Designing a nanobody against a putative transcriptional regulator from Nonomuraea

The surface this nanobody covers is made of two helical stretches, a nearby pair of strands and the loops around them, and it mixes charged side chains with hydrophobic ones. It belongs to a putative transcriptional regulator from Nonomuraea, of which the sequence here may be a single domain.

Target sequence: MSSDQPEPVVPRWTFLTHHARVLLEIARDPEARVRDVAAGIGITERTVQTIVKDLHEAGYLTRERIGRRNHYKLNPDQHFRYPTEADMPVRRLIDMFAERDLHNSP

Starting nanobody: EVQLVESGGGLVQAGESLRLSCAASGSSIKNLNVGWYRQPPGKQREGVAAIWALVSRVYAESVKGRFAISKANAKNTVYLQMNSLRPEDTAVYYCKVDKGGREYWGQGTQVTVSS

A model of the two together, with the target as the first chain:
Amino acid sequence: MSSDQPEPVVPRWTFLTHHARVLLEIARDPEARVRDVAAGIGITERTVQTIVKDLHEAGYLTRERIGRRNHYKLNPDQHFRYPTEADMPVRRLIDMFAERDLHNSP
Amino acid sequence: EVQLVESGGGLVQAGESLRLSCAASGSSIKNLNVGWYRQPPGKQREGVAAIWALVSRVYAESVKGRFAISKANAKNTVYLQMNSLRPEDTAVYYCKVDKGGREYWGQGTQVTVSS
């Protein structure tokens, strides 16, 4: 681990994966650019592209190019993948963060 | 560029209803996140309701069960149905659209609820 940075220390583990973070950034802005998603999370554009591919293959989103921008359509009724929560749609995760964003808006 | 124009505000009595409209032009809002915000007298602007991911609707706790946000894509318009209005709902109401990493705001419409 890098311990010499004055910025926030990255914990050894977190409750969310980067897959969840990418899904949430796209839910926040369905016309998001890969570079902006990457910068917002602090991961590489290559990693974002890999995650978008994973999300697409699992049925959570589709991507179209309209003009110069990607345009995403999410399927929030698609369920979580792991057996302990597979009966819940990912809409539940999206709603939690949409509510927080509503409270934090300028 | 998205331009937003709110309408439907006014003076009403407590317990009455109002419906706010926000007509968008310059771009389709079909696939965009939209929301309603309000600024009560002497207070900071606060979130009221939003639509995320095209179908997820979220509300401030103080308005849950009384307010309903909707979007009519064919009319390029966002609505806020406000029922059981209370004096504390008095505020200037603004609609917002997020597009391409930018926020677009309307000019606001005044809602005044008298007791």

All structures and effects here are computed, so each verdict comes from a prediction and none from an experiment. Residues are numbered sequentially along each chain, without an antibody numbering scheme. Every change is made in the nanobody, and each trial is built on and compared with the best design so far, the incumbent.

Trial 1 makes S56A in CDR2 and E103M in CDR3. S56 hydrogen bonds to the target's R91 and D95, while E103 only grazes target P106. The variant ranks about the same, and the incumbent stays. M103 settles against P106, but A56 loses both hydrogen bonds, and the binder's V55 and V58 each lose a contact. Either the serine's bonds are worth little or the methionine makes up for them.

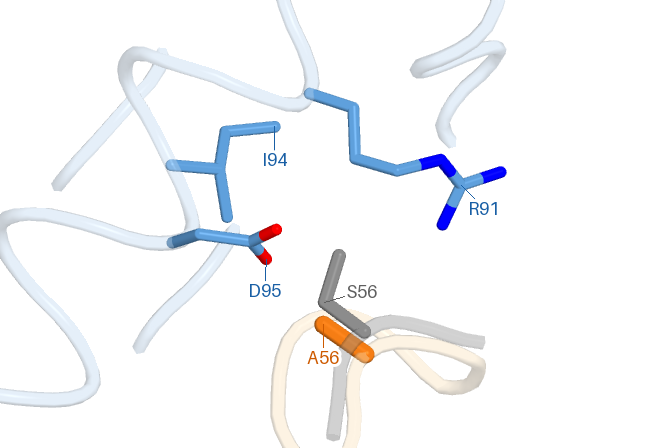
S56A beside target R91, I94 and D95, with the old side chain gray, the new one orange and target residues blue. These views use one predicted model apiece and draw its polar contacts as dashes; the text counts only contacts that most of the models share.

Trial 2 combines V55K in CDR2 with G100S in CDR3. V55 lies against target P76 and R91, its backbone hydrogen bonding to R91, and G100 brushes target D29, E31 and R69. The modelled interaction gets stronger, and both changes are carried forward. K55 keeps the P76 contact and forms a salt bridge with target D77, while S100 hydrogen bonds to E31. The binder's W52 also gains contact with target I94, though S56 loses its bond to R91. Each new side chain finds an acidic partner, so either could account for the gain.

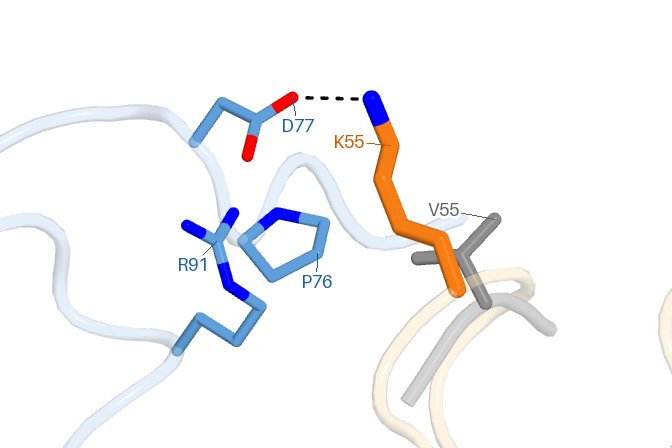
V55K with target P76, D77 and R91.

Trial 3 changes CDR1 with N31H and N33D. In the incumbent, N31 has only glancing contact with target P30, H71 and K73, whereas N33 hydrogen bonds to the backbone of target A27 and R28. The design ranks far worse and is dropped. It cannot be placed reliably on the target. Asparagine can donate hydrogen bonds to backbone carbonyls and aspartate cannot, which makes N33D a plausible cause, but the histidine may contribute.

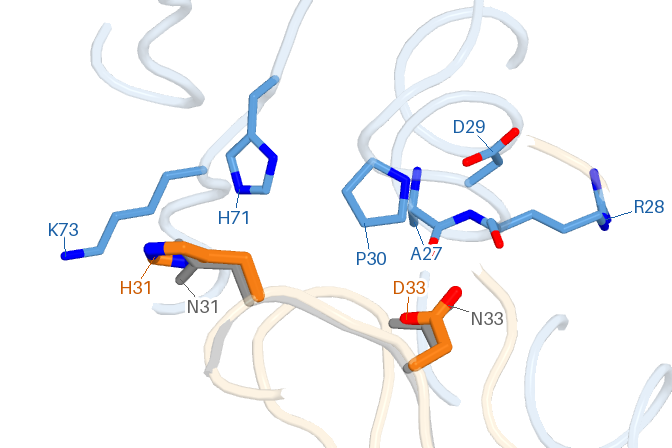
N31H and N33D laid onto the earlier design's pose, with target A27, R28, D29, P30, H71 and K73.

Trial 4 is a single change in CDR2, L54Q, where the leucine rests against K73 on a target strand. This variant ranks better and becomes the incumbent. Q54 preserves that contact and adds a hydrogen bond to the backbone of target L74. Glutamine probably suits the spot because it is long enough to lie along the lysine and ends in an amide that can pair with exposed backbone.

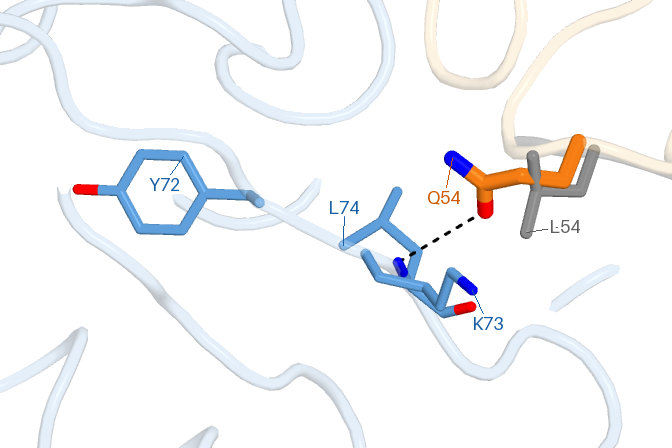
L54Q with target Y72, K73 and L74.

Trial 5 tries S56E. The serine now leans on target R91 and hydrogen bonds to target D95. The modelled interaction gets much weaker, so the serine stays. E56 does form a salt bridge with R91 and touches I94, but it also brings its negative charge close to D95. Repulsion and extra bulk likely outweigh the new bridge: a charge has to suit all of its neighbours.

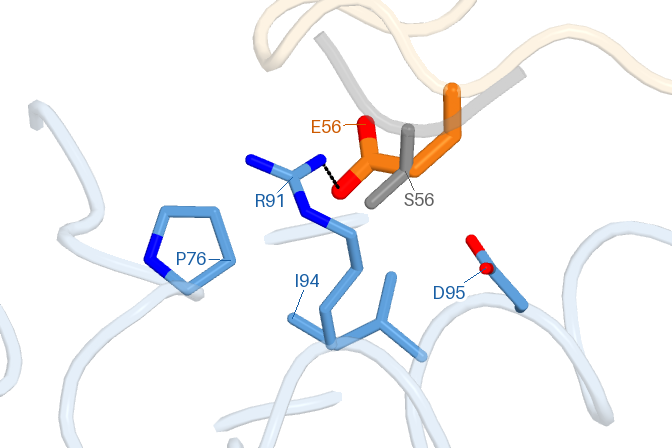
S56E with target P76, R91, I94 and D95.

Trial 6 pairs V58H with Y59W in CDR2. V58 sits against D95, A98 and E99 on a target helix, and Y59 just reaches target L102. The pair ranks far worse and is discarded. H58 meets the same three residues, W59 only skims L102 and H103, and the binder's R45 gains a hydrogen bond to the backbone of target P106. These contacts do not explain the drop.

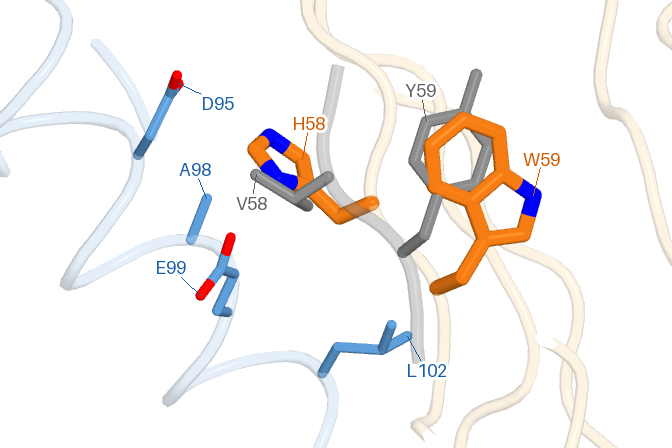
V58H and Y59W with target D95, A98, E99 and L102.

Trial 7 puts two aromatic residues into CDR3, K99Y and G101F. K99 makes a salt bridge with target E31, and the backbone of G101 hydrogen bonds to target D29. The result is a much weaker modelled interaction, and neither change is kept. F101 retains the backbone bond and reaches target E25, A32, D36 and V37, with a few more contacts appearing elsewhere. But Y99 hardly engages the target, and S100 loses its bond to E31. Giving up both polar links to E31 may cost more than the added contact returns.

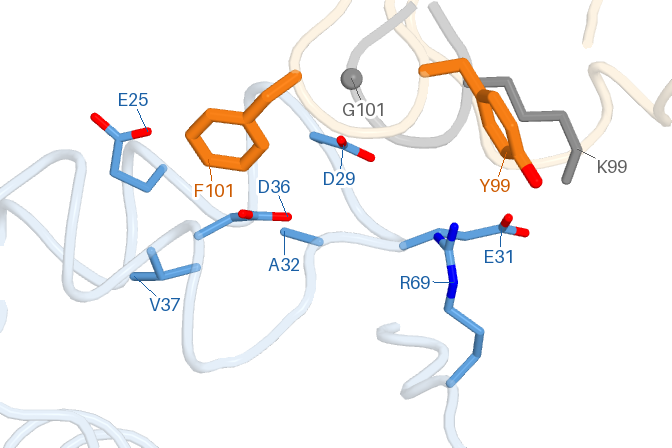
K99Y and G101F with target E25, D29, E31, A32, D36, V37 and R69.

Trial 8 introduces Y59R and S100R. Y59 is at the fringe of target L102, and S100 hydrogen bonds to target E31. The variant ranks worse, leaving the incumbent in place. R59 remains peripheral. R100 gains a salt bridge with E31 and a backbone hydrogen bond to D29, but lies against the target's R69, which is also positive. That repulsion could offset the bridge, though the loss may equally come from replacing Y59.

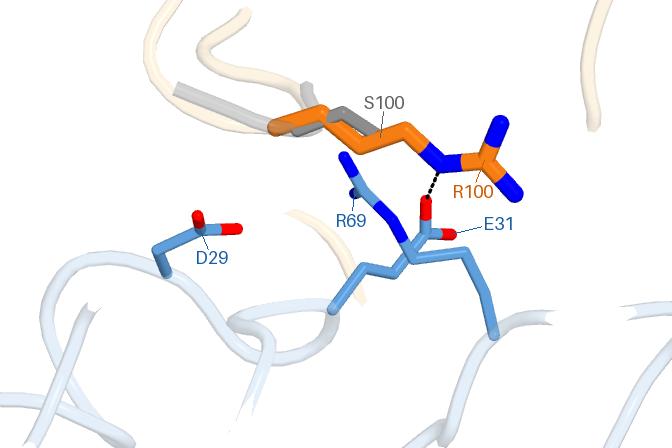
S100R with target D29, E31 and R69.

Trial 9 makes S56T, adding a methyl group to the serine that touches target R91 and hydrogen bonds to target D95. The modelled interaction weakens, and the change is rejected. T56 reverses the arrangement, bonding to R91 and merely resting on D95. Since even this modest enlargement is costly, the position seems to have little room.

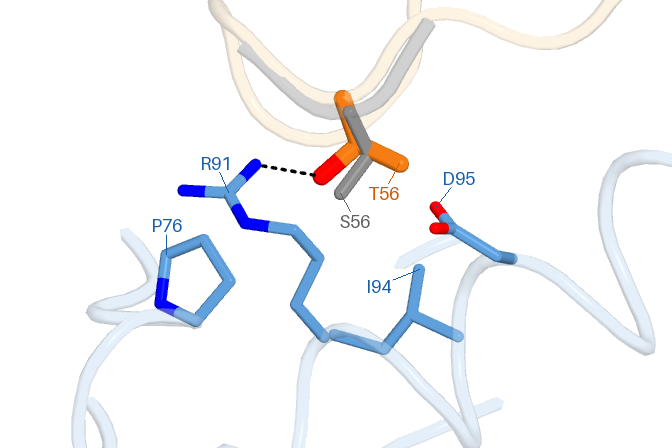
S56T with target P76, R91, I94 and D95.

Trial 10 combines S56G with V58L. Both old residues face the same target helix, S56 at R91 and D95, and V58 at D95, A98 and E99. This design ranks far worse and is set aside. The prediction finds no dependable binding arrangement. Glycine may loosen the loop or leucine may crowd the helix, and the trial cannot separate the two.

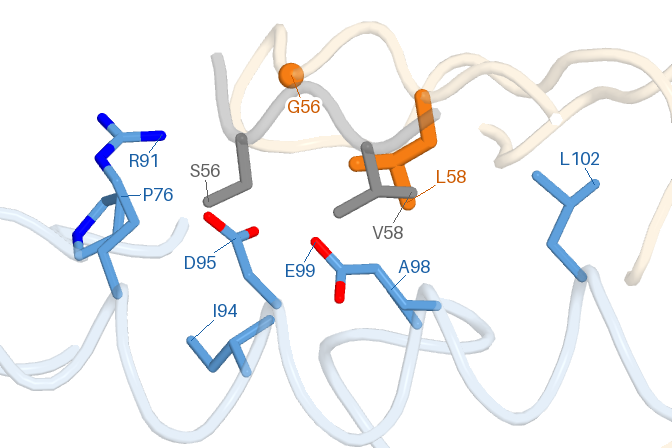
S56G and V58L with target P76, R91, I94, D95, A98, E99 and L102.

Trial 11 makes D98E at a CDR3 residue with no consistent target contact. The ranking is essentially unchanged, and the aspartate stays. The longer E98 comes near target D101, another negative charge, and the binder's W105 loses contact with target P106. Neither appears to matter much here.

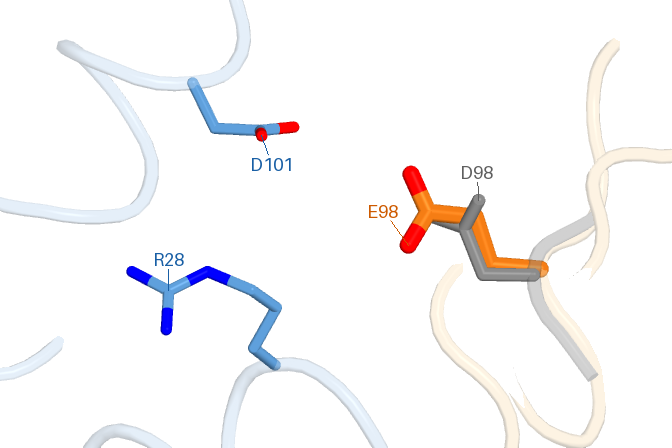
D98E with target R28 and D101.

Trial 12 tries K55N and S56Y. K55 touches target P76 and forms a salt bridge with D77, although it sits near the positive R91; S56 contacts target R91 and D95. The variant ranks far worse, so the incumbent stands. No trustworthy complex emerges. Removing the bridge and putting a large ring where even threonine is unfavorable are both plausible causes.

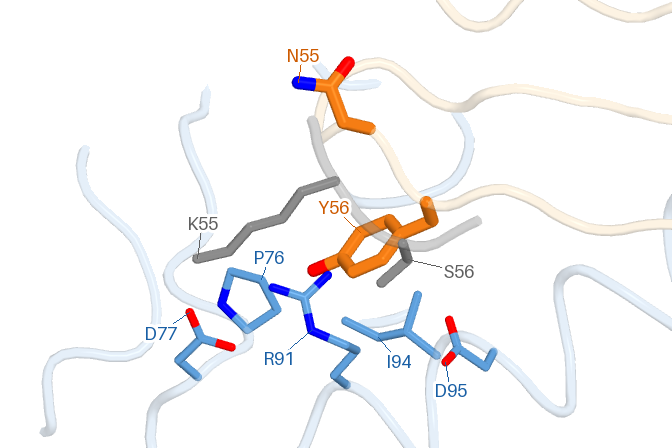
K55N and S56Y with target P76, D77, R91, I94 and D95.

Trial 13 brings N31L in CDR1 together with G101S in CDR3. N31 makes only faint contact with target P30, Y72 and K73, and G101 hydrogen bonds through its backbone to target D29. The modelled interaction strengthens, and this design becomes the incumbent. L31 lies against K73, probably using the hydrocarbon part of the lysine as a greasy surface. S101 keeps the backbone bond and adds a side-chain hydrogen bond to D29. Both look useful, though neither is tested alone.

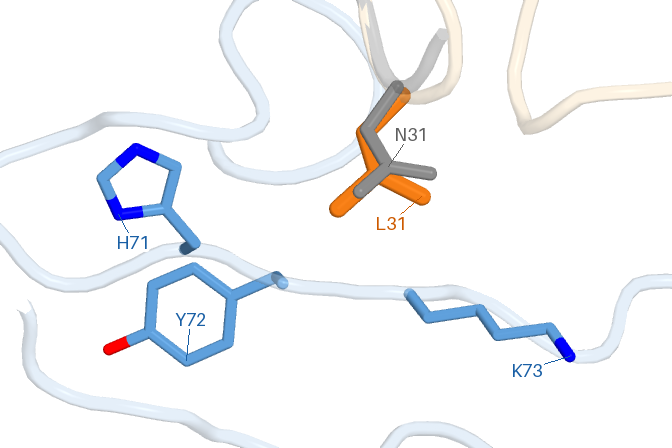
N31L with target H71, Y72 and K73.

Trial 14 makes L31N and S100R. L31 rests on target K73, and S100 now hydrogen bonds to both E31 and R69 of the target. The design ranks worse and is not kept. N31 has little contact with K73, while R100 again forms a salt bridge with E31 at the price of approaching R69. Either the lost packing or the like charges could be responsible.

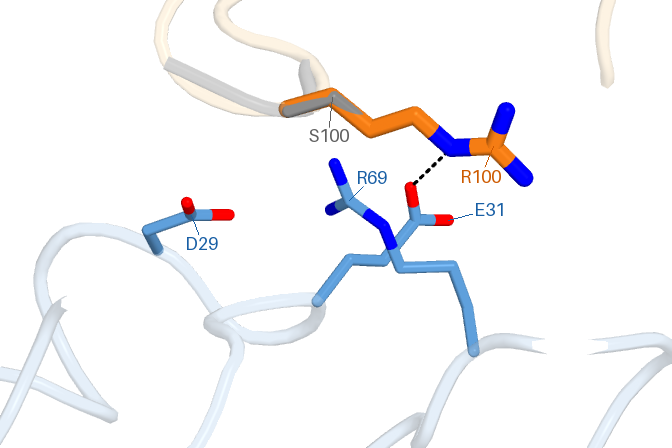
S100R with target D29, E31 and R69.

Trial 15 pairs S100R with E103G. S100 has its bonds to target E31 and R69, and E103 lightly touches target P106. The modelled interaction holds about level, and the incumbent remains. R100 shows the same mixture of attraction and repulsion, G103 has no lasting contact, and S101 loses its backbone bond to D29. Arginine can thus be tolerated, which points to L31N as the cost in trial 14, unless E103G is compensating here.

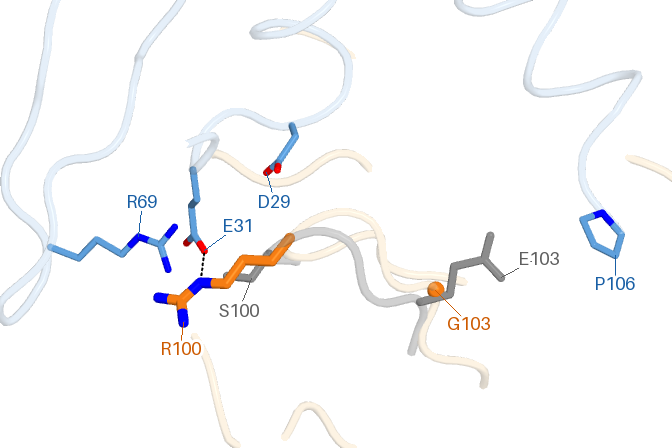
S100R and E103G with target D29, E31, R69 and P106.

Trial 16 introduces two acids, N33E and S56D. N33 hydrogen bonds to the backbone of target A27 and R28, and S56 touches target R91 and bonds to D95. The variant ranks far worse and is dropped. Its position on the target is too uncertain to read contacts from. E33 presumably cannot replace the amide as a donor, and D56 would put a negative charge beside D95; either may be enough.

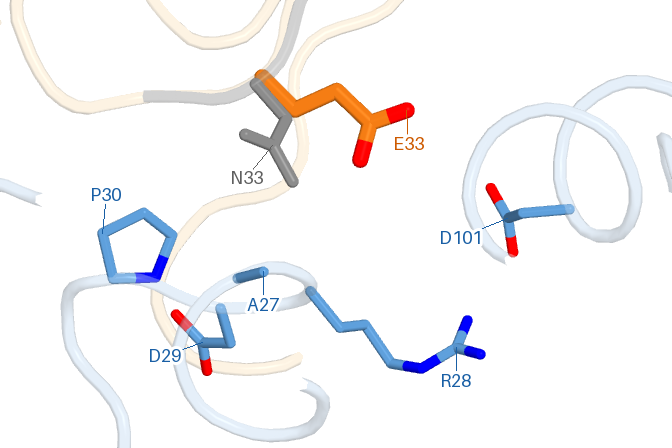
N33E laid onto the earlier design's pose, with target A27, R28, D29, P30 and D101.

The best design overall is the one from trial 13, carrying N31L, L54Q, V55K, G100S and G101S. It ranks far better than the start, and its interface is predicted with confidence.

Final nanobody: EVQLVESGGGLVQAGESLRLSCAASGSSIKLLNVGWYRQPPGKQREGVAAIWAQKSRVYAESVKGRFAISKANAKNTVYLQMNSLRPEDTAVYYCKVDKSSREYWGQGTQVTVSS

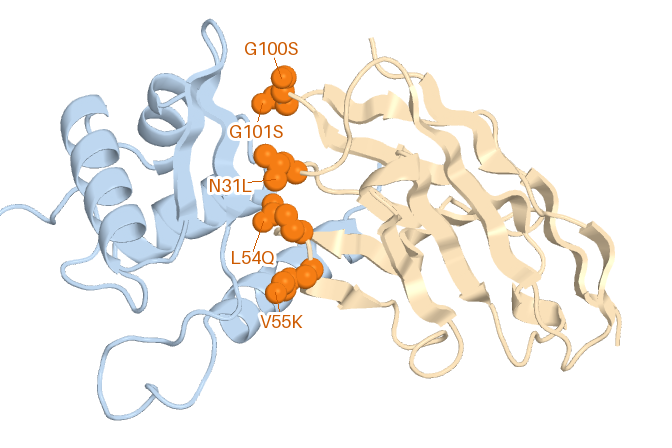
The whole final complex, with the target pale blue, the binder pale orange and side chains that differ from the start as orange spheres.

The predictions favor a binder that keeps its central contacts and adds well-matched ones around them. In the model, the binder's W52 spans target A27, R28, I94, F97, A98 and D101, while A53 meets L74, P76 and I94, and framework Y37 meets L102 and S105, although no trial varies these three. Toward the target strand, the favored choices are a hydrophobic leucine at binder position 31 for K73 and a glutamine at 54 for the L74 backbone, with a lysine at 55 for nearby D77. In CDR3, they are a lysine at 99 for target E31 and small hydroxyl side chains at 100 and 101 for target E31, R69 and D29.

The predictions also favor keeping the amide of N33, a small residue at 56 (serine, or perhaps alanine) and the compact V58. Avoid threonine or glutamate at 56, each unfavorable on its own. Acids at 33, larger residues at 58 and aromatics at 99 and 101 appear only in paired changes, but all of those designs rank far worse. Where the target places opposite charges side by side, as with R91 and D95 or E31 and R69, a small neutral hydrogen-bonding residue looks safer than a new charge.